The target is a cyanobacterial globin, a member of the helical family of heme-binding proteins. The site is a mostly helical surface that also takes in the connecting loops and the C-terminal end of the chain.

Target sequence: MSLPVEILQESFNKVKPYAGELGDRFYENLFTMYPEAKPLFAHTAMGKQKQMLVGSLVMTIDNLTNPEVLTSELKGLGARHVKYGALPAHYPLVGNALLATLEQYLKADWTPEVKEAWVAAYGAITAIMLDGADYPPEVLNLEGAAG

The starting design is a 92-residue minibinder: SLSPRVNRAINRIINWQAGIMAPILRDLRRELRDEKGWSEARIEAELRTILRAQMLLDLLGFSNANGVTISEADKERAVRRLIRKVAALMAQ

Co-folded model of the target and the binder:
Amino acid sequence: MSLPVEILQESFNKVKPYAGELGDRFYENLFTMYPEAKPLFAHTAMGKQKQMLVGSLVMTIDNLTNPEVLTSELKGLGARHVKYGALPAHYPLVGNALLATLEQYLKADWTPEVKEAWVAAYGAITAIMLDGADYPPEVLNLEGAAG
Amino acid sequence: SLSPRVNRAINRIINWQAGIMAPILRDLRRELRDEKGWSEARIEAELRTILRAQMLLDLLGFSNANGVTISEADKERAVRRLIRKVAALMAQ
């Protein structure tokens, strides 16, 4: 898979100065878009999860050309999310909140080309995480196992 | 009402999620009781709120991924089923 590395790195460099608040903004957007999720985080260590989110984005972008490191870390992240009750179908919802957050920081720099790059990157990240999670086929979609 | 295929898929999600959530909520119940001093009634209400939230989010994701609509009545039925299954697992 060929990701638009330069576009991703250039756009994310504009967001990095806000990394300290990025997690807060992400969860604010998630809860605005999907209020159903809010009670799930009432007793979670939100600071730790916010740090993990931002750290995962930075690690991913910094390692776009190093697939061994990227694959190993993202598989582990996917496996950990299973233990929190995350389903494969949740990942697109999370992606929408991430895209909304990037749009807020990038503003006019959130062009269709930049958005398309981030959609592709999130899809690739999701695929690796789902591979590491090893979900039983019956929870992957309506079809379950592939035949 | 839900087609048999959709209903079976939702039941698989409920069963899987109950297995994940039961140990998590067992640990949370202990924390709320022993460290926060919550009453059993307050704890029970909170656990039900969490499970309702989890089921609704699961159904929202399922709806979006599969292009199906789930009625409010069917959502409430799924919530009750998840709560019942988790309660049974936590009693073990």
């Amino acid at each position: 898979m060929s990701l638009p590395v330069e576009i991703l790195q250039e756009s994310f460099n504009k967001v990095k100065p806000y990394a300290g608040e990025l997690g807060d903004r992400f969860y604010e957007n998630l809860f605005t878009m999907y209020p159903e999720a809010k009670p799930l985080f009432a007793h979670t260590a939100m600071g730790k999860q916010k740090q993990m989110l931002v750290g995962s984005l930075v690690m991913t972008i910094d390692n776009l050309t190093n697939p061994e490191v990227l694959t190993s870390e993202l598989k582990g992240l996917g496996a950990r999310h299973v233990k929190y009750g995350a389903l494969p179908a949740h990942y697109p919802l999370v992606g929408n909140a991430l895209l909304a957050t990037l749009e807020q920081y990038l503003k006019a720099d959130w062009t269709p080309e930049v958005k398309e790059a981030w959609v592709a990157a999130y899809g690739a990240i999701t695929a690796i995480m789902l591979d590491g999670a090893d979900y039983p086929p019956e929870v992957l979609n309506l079809e379950g196992a592939a035949g | 009402s839900l087609s048999p295929r959709v209903n079976r898929a939702i039941n698989r999600i409920i069963n899987w999620q109950a297995g994940i959530m039961a140990p998590i909520l067992r640990d949370l119940r202990r924390e709320l009781r022993d460290e926060k001093g919550w009453s059993e009634a307050r704890i029970e209400a909170e656990l039900r709120t969490i499970l309702r939230a989890q089921m609704l989010l699961d159904l929202l994701g399922f709806s979006n991924a599969n292009g199906v609509t789930i009625s409010e009545a069917d959502k409430e039925r799924a919530v009750r089923r998840l709560i019942r299954k988790v309660a049974a697992l936590m009693a073990q």

Nothing here has been assayed: the structures and all effects on binding are a model's predictions.

At the start, the binder's first helix reaches from the target's C-terminal segment, past its Gly85 loop, to its His43. The second helix lies across target Pro39, Leu40, His90 and Leu93. Each candidate is made from the best design so far, the reference, and compared with it.

We begin with E46Y in helix 2, where the glutamate rests against target His43 and hydrogen-bonds to it. The substitution is expected to hurt. Tyrosine keeps the packing but not the hydrogen bond, binder Leu28 and Trp38 come off the same histidine, and binder Arg12 loses its bond to the backbone of target Glu138. The bulky ring probably disturbs the whole cluster around His43.

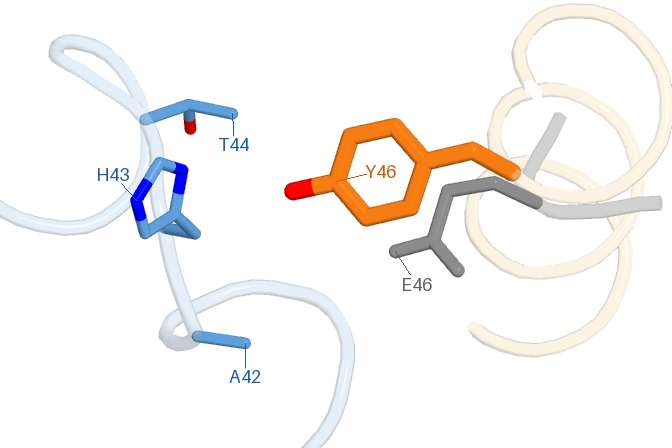
E46Y beside target Ala42, His43 and Thr44, with the old side chain gray, the new one orange and target residues blue. Here and below, any dashes link polar atoms that lie close in one sampled model; the discussion ignores those that don't recur across predictions.

R5A trims a helix 1 arginine that lies on target Leu142 and forms a salt bridge with Glu143. Predicted binding is essentially unchanged, and the reference stays. Alanine only grazes Leu142, so the salt bridge seems to be worth little, as is common for ion pairs near solvent.

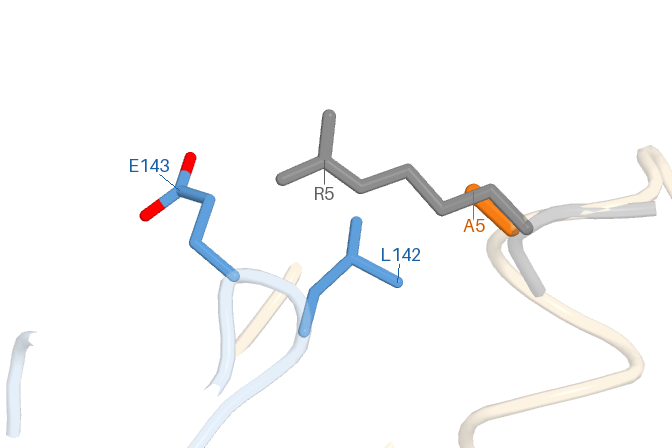
R5A with target Leu142 and Glu143.

Binder Ile20, also in helix 1, lightly brushes the target from Val82 to Gly85. With I20D, the candidate is predicted to bind far more weakly. It cannot be placed reliably, so there are no new contacts to read. A charge may be costly to desolvate here, or aspartate may destabilize the helix.

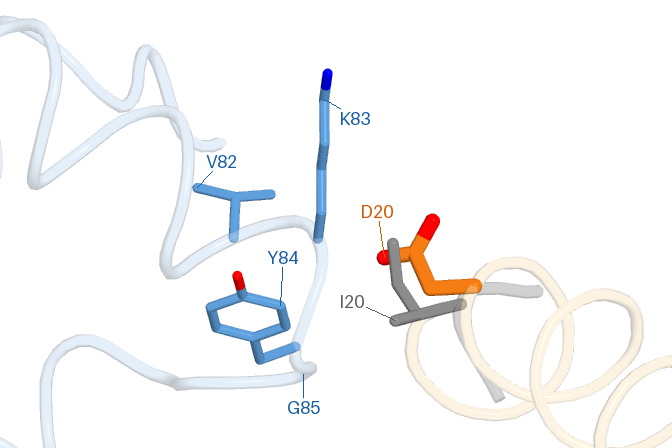
I20D laid onto the reference pose, near target Val82, Lys83, Tyr84 and Gly85.

The next candidate combines W16Y in helix 1 with T49R and G61A in helix 2. The tryptophan sits against target Gly85, Leu87, Tyr135, Pro136 and Val139, while the threonine just reaches Pro39 and the glycine skims Ala89 and Leu93. The combination is superior by the score and becomes the reference. Tyr16 keeps the tryptophan's partners except Gly85, Arg49 brushes Pro39 and Ala42, and Ala61 now packs against Ala89, His90 and Leu93. A methyl group that fills a gap and steadies a helix is an attractive explanation, but the three effects cannot be separated.

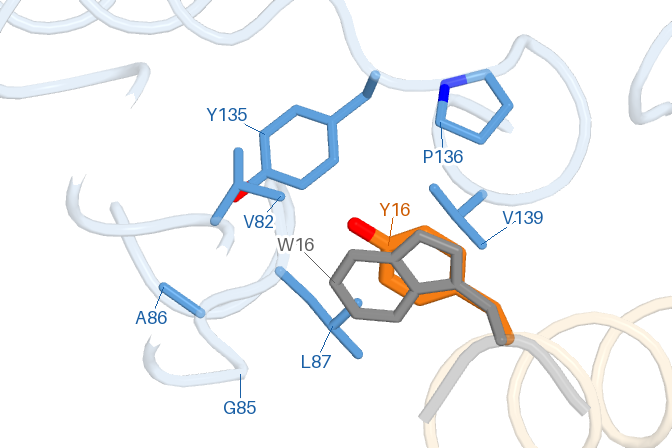
W16Y among target Gly85, Leu87, Tyr135, Pro136 and Val139.

R49E, Q54V and L57G come together in helix 2. In the reference, the arginine is at the fringe of target Pro39 and Ala42, the glutamine lies on Leu40, and the leucine covers Glu36, Ala37 and His90. This set is expected to hurt badly, and no dependable pose emerges. Glycine removes a central hydrophobic side chain and, like valine, is a poorer helix former than the residue it replaces, though the charge reversal could also contribute.

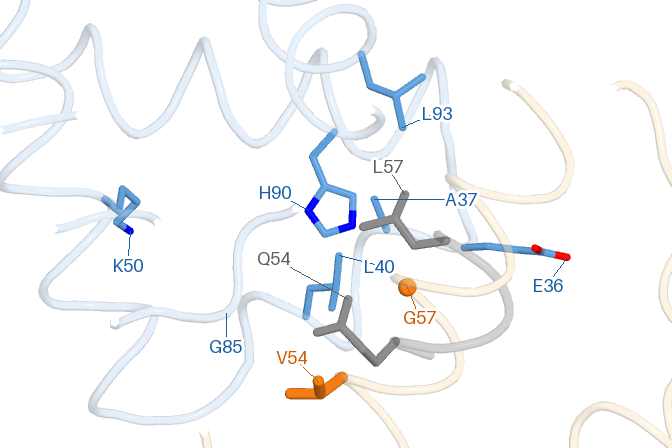
L57G and Q54V facing target Glu36, Ala37, Leu40 and His90.

In helix 1, Q17Y replaces a glutamine that touches target Gly85 and hydrogen-bonds to its backbone. Much weaker binding is predicted, with the binder's placement left uncertain. A slim amide suits an exposed stretch of backbone, and tyrosine probably cannot bring its hydroxyl to the same spot without crowding the loop.

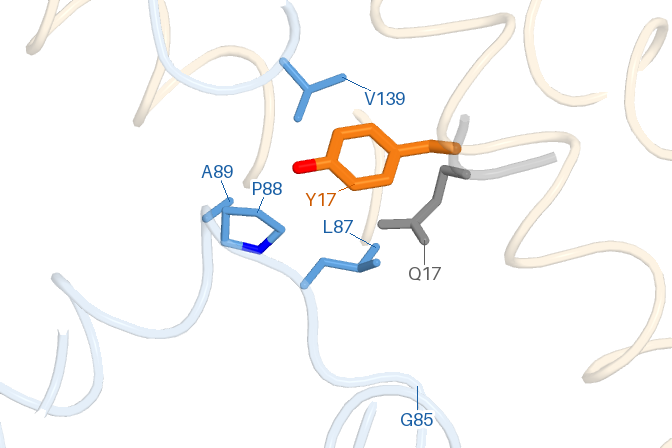
Q17Y near target Gly85, Leu87, Pro88 and Ala89.

E46S returns to the binder glutamate that packs and hydrogen-bonds with target His43. By the score this candidate is far inferior, and it yields no trustworthy complex. Serine is presumably too short to reach the histidine. Since tyrosine also does poorly, the position appears to need glutamate's particular reach and carboxylate.

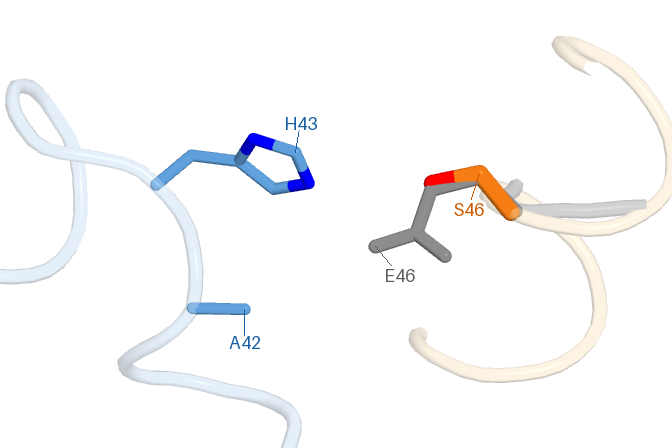
E46S laid onto the reference pose, beside target Ala42 and His43.

D58E adds a methylene to a helix 2 aspartate that leans on target Leu87 and hydrogen-bonds to His90. The candidate is predicted to bind much more weakly. Glutamate loses the hydrogen bond and makes only glancing contacts, and the binder shifts. It gains packing on target Pro39 and Glu138, but binder Tyr16 leaves Leu87, Gln17 loses its bond to Gly85, and Arg5 comes off Leu142. The charge is the same, so length is the likely problem.

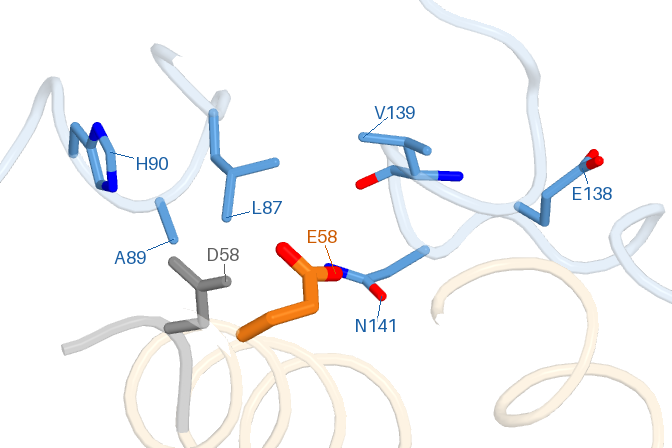
D58E with target Leu87, Ala89, His90 and Val139.

L32V in helix 1 is tried with L60I and A65L in helix 2. The two leucines contact target His43 and Tyr34, respectively, and the alanine hardly reaches Ala89. Together the substitutions are expected to hurt. Val32 has no lasting target contact, Ile60 adds Glu36 and Leu93, Leu65 still only skims Ala89, and binder Arg49 settles onto Pro39. Lost cover on His43 may outweigh the gains, as may the cost of putting two β-branched residues into helices.

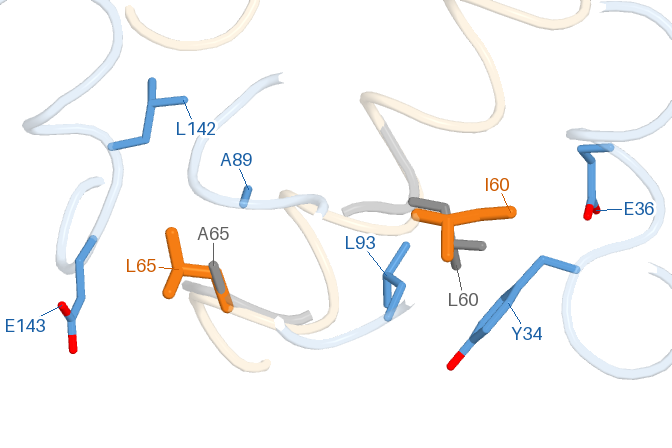
L60I and A65L near target Tyr34, Glu36, Ala89 and Leu93.

R49Q changes only the helix 2 arginine that brushes target Pro39 and Ala42. The result is inferior by the score. Glutamine makes no persistent contact with the target, which suggests that arginine's length or positive charge is useful even with so light a touch.

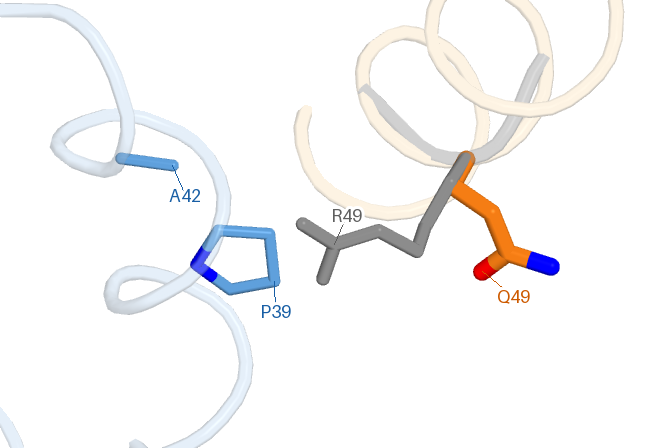
R49Q beside target Pro39 and Ala42.

D58S shortens the binder aspartate that engages target Leu87 and His90. Predicted binding is far weaker. Serine still hydrogen-bonds to His90, and binder Gln54 gains a bond to the backbone of target Gly85, but the packing on Leu87 is gone. Taken with D58E, this implies that neither the hydrogen bond nor the charge is enough without aspartate's fit.

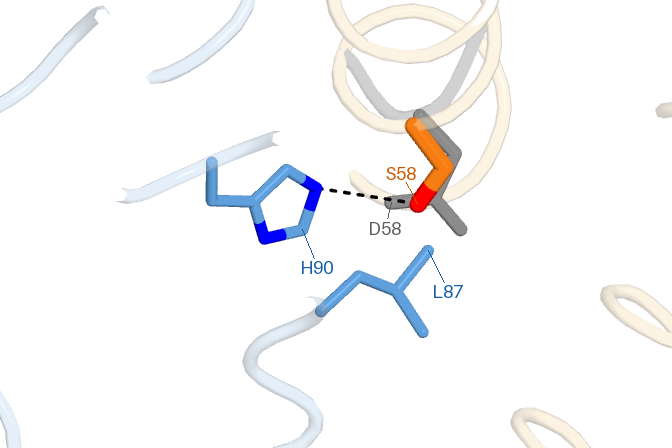
D58S with target Leu87 and His90.

L60V puts a smaller side chain where helix 2 meets target Tyr34. The candidate comes out about level by the score and is not carried forward. Valine contacts Glu36 instead, and binder Asn66 gains hydrogen bonds to the backbone of target Leu142 and Gly144, while binder Arg5 lets go of Leu142 and Glu143. The gains and losses may simply cancel.

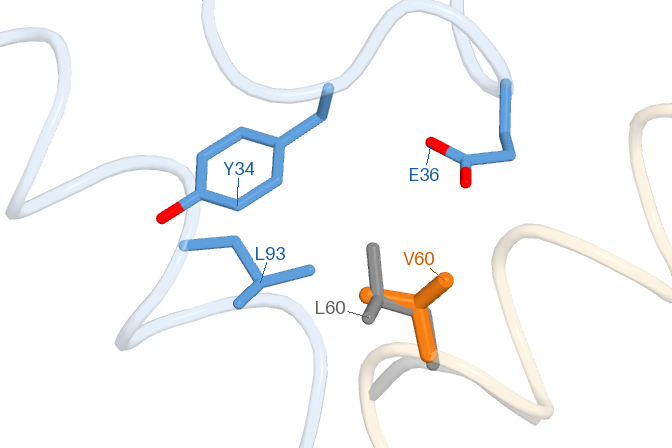
L60V among target Tyr34, Glu36 and Leu93.

Q54R lengthens the helix 2 side chain that lies on target Leu40 and gives it a charge. This candidate is predicted to bind more tightly and takes over as the reference. Arginine keeps Leu40 and adds a hydrogen bond to the backbone of Tyr84. Near the target's C-terminus, binder Arg5 trades Leu142 and Glu143 for the Gly144 backbone, and binder Ile13 and Asn66 pick up Leu142 and Ala146, respectively. Binder Leu57 loses its contact with His90. The likely benefit is that arginine can pack with its aliphatic stem while its tip reaches a backbone carbonyl.

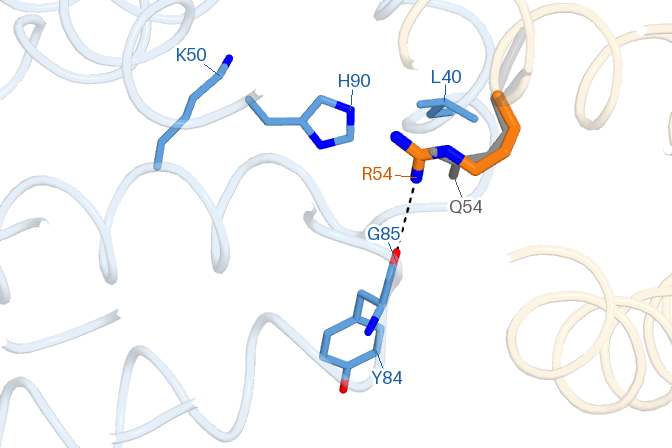
Q54R with target Leu40, Tyr84, Gly85 and His90.

L47H alters a helix 2 leucine that has no regular partner on the target. It is expected to hurt. Histidine finds no partner either, yet binder Leu32 comes off target His43 and binder Arg5 loses its bond to Gly144. The effect looks indirect, perhaps through the packing between the binder's own helices.

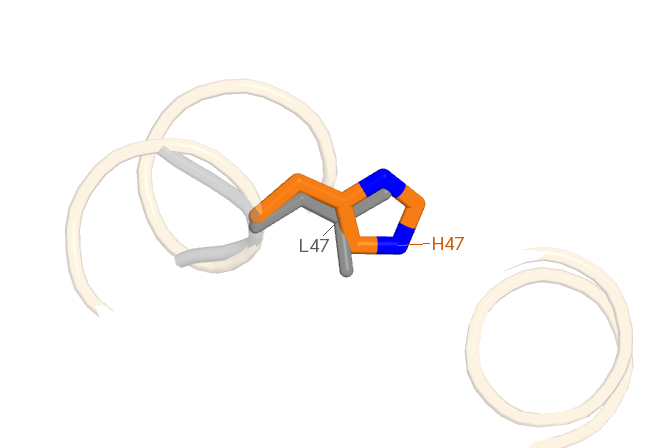
L47H, with no target residue close enough to be drawn.

Binder Asn66, in helix 2, hydrogen-bonds to the backbone of target Leu142 and touches Glu143 and Ala146. Replacing it in N66V gives a candidate that is inferior by the score. Valine retains the packing but has no side-chain donor, so the lost hydrogen bond is a plausible cause.

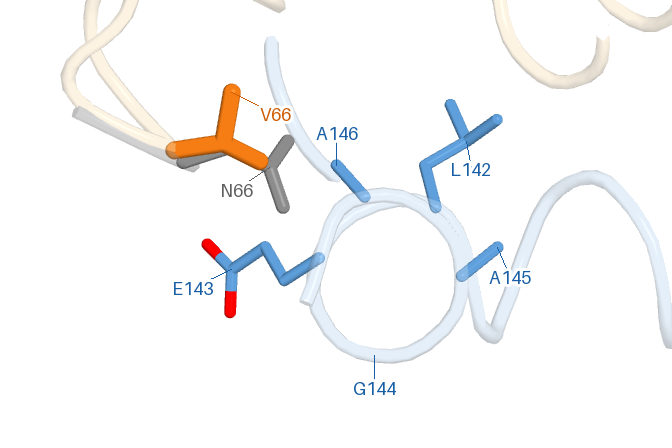
N66V along target Leu142 to Ala146.

A78K falls in helix 3, at an alanine with no sustained target contact. The substitution is expected to help, and this candidate becomes the reference. Lysine does not engage the target either, but contacts move elsewhere. Binder Ala9 now packs against target Ala145 and Ala146, and binder Arg5 exchanges its Gly144 bond for packing on Ala146, while binder Ile13 and Asn66 release Leu142 and Ala146, respectively. The contacts do not explain how the lysine brings this about.

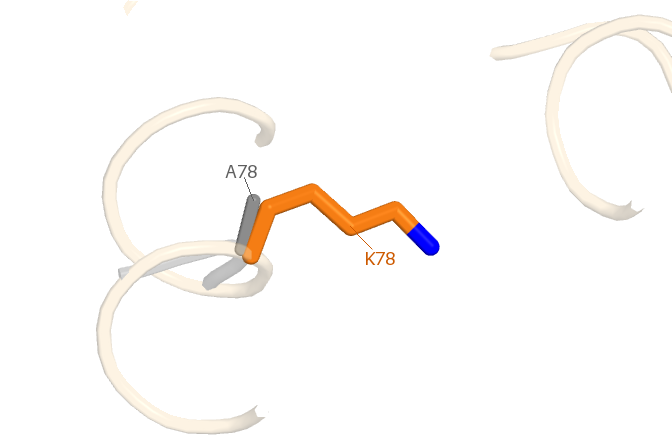
A78K, with no target residue within drawing range.

The best design overall carries W16Y, T49R, Q54R, G61A and A78K. It is far superior to the start by the score, and its interface is predicted with confidence.

Final sequence: SLSPRVNRAINRIINYQAGIMAPILRDLRRELRDEKGWSEARIEAELRRILRARMLLDLLAFSNANGVTISEADKERKVRRLIRKVAALMAQ

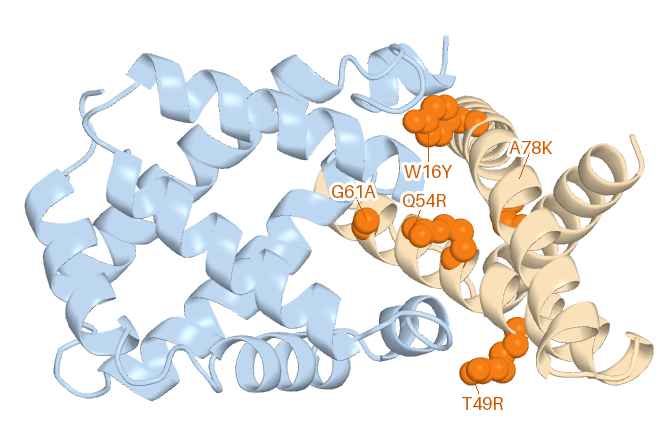
The final complex, with the target pale blue, the binder pale orange and the side chains that differ from the start as orange spheres.

Against this globin, the predictions favor polar side chains of well-matched length set among hydrophobic contacts. On the binder, that means Glu46 for target His43, flanked by Leu28 and Leu32, and Asp58 for target His90 and Leu87. It also means hydrogen-bond donors, Gln17 and Arg54, for the target backbone at Tyr84 and Gly85. Around these, the favored design has an aromatic residue at position 16 against target Leu87, Pro136 and Val139, and a nonpolar helix 2 face that includes Ala53, Leu57 and Ala61, although none of these is tested alone. Binder Arg49 is preferred to glutamine, Lys78 to alanine, and Asn66 to valine, even though the final model shows that asparagine only packing on target Leu142.

Binder positions 5 and 60 tolerate the smaller residues tried. The predictions disfavor resizing Glu46 or Asp58, putting a bulky ring at position 17, and replacing Ile20 or Leu47 with charged or polar residues, however little those two appear to touch the target.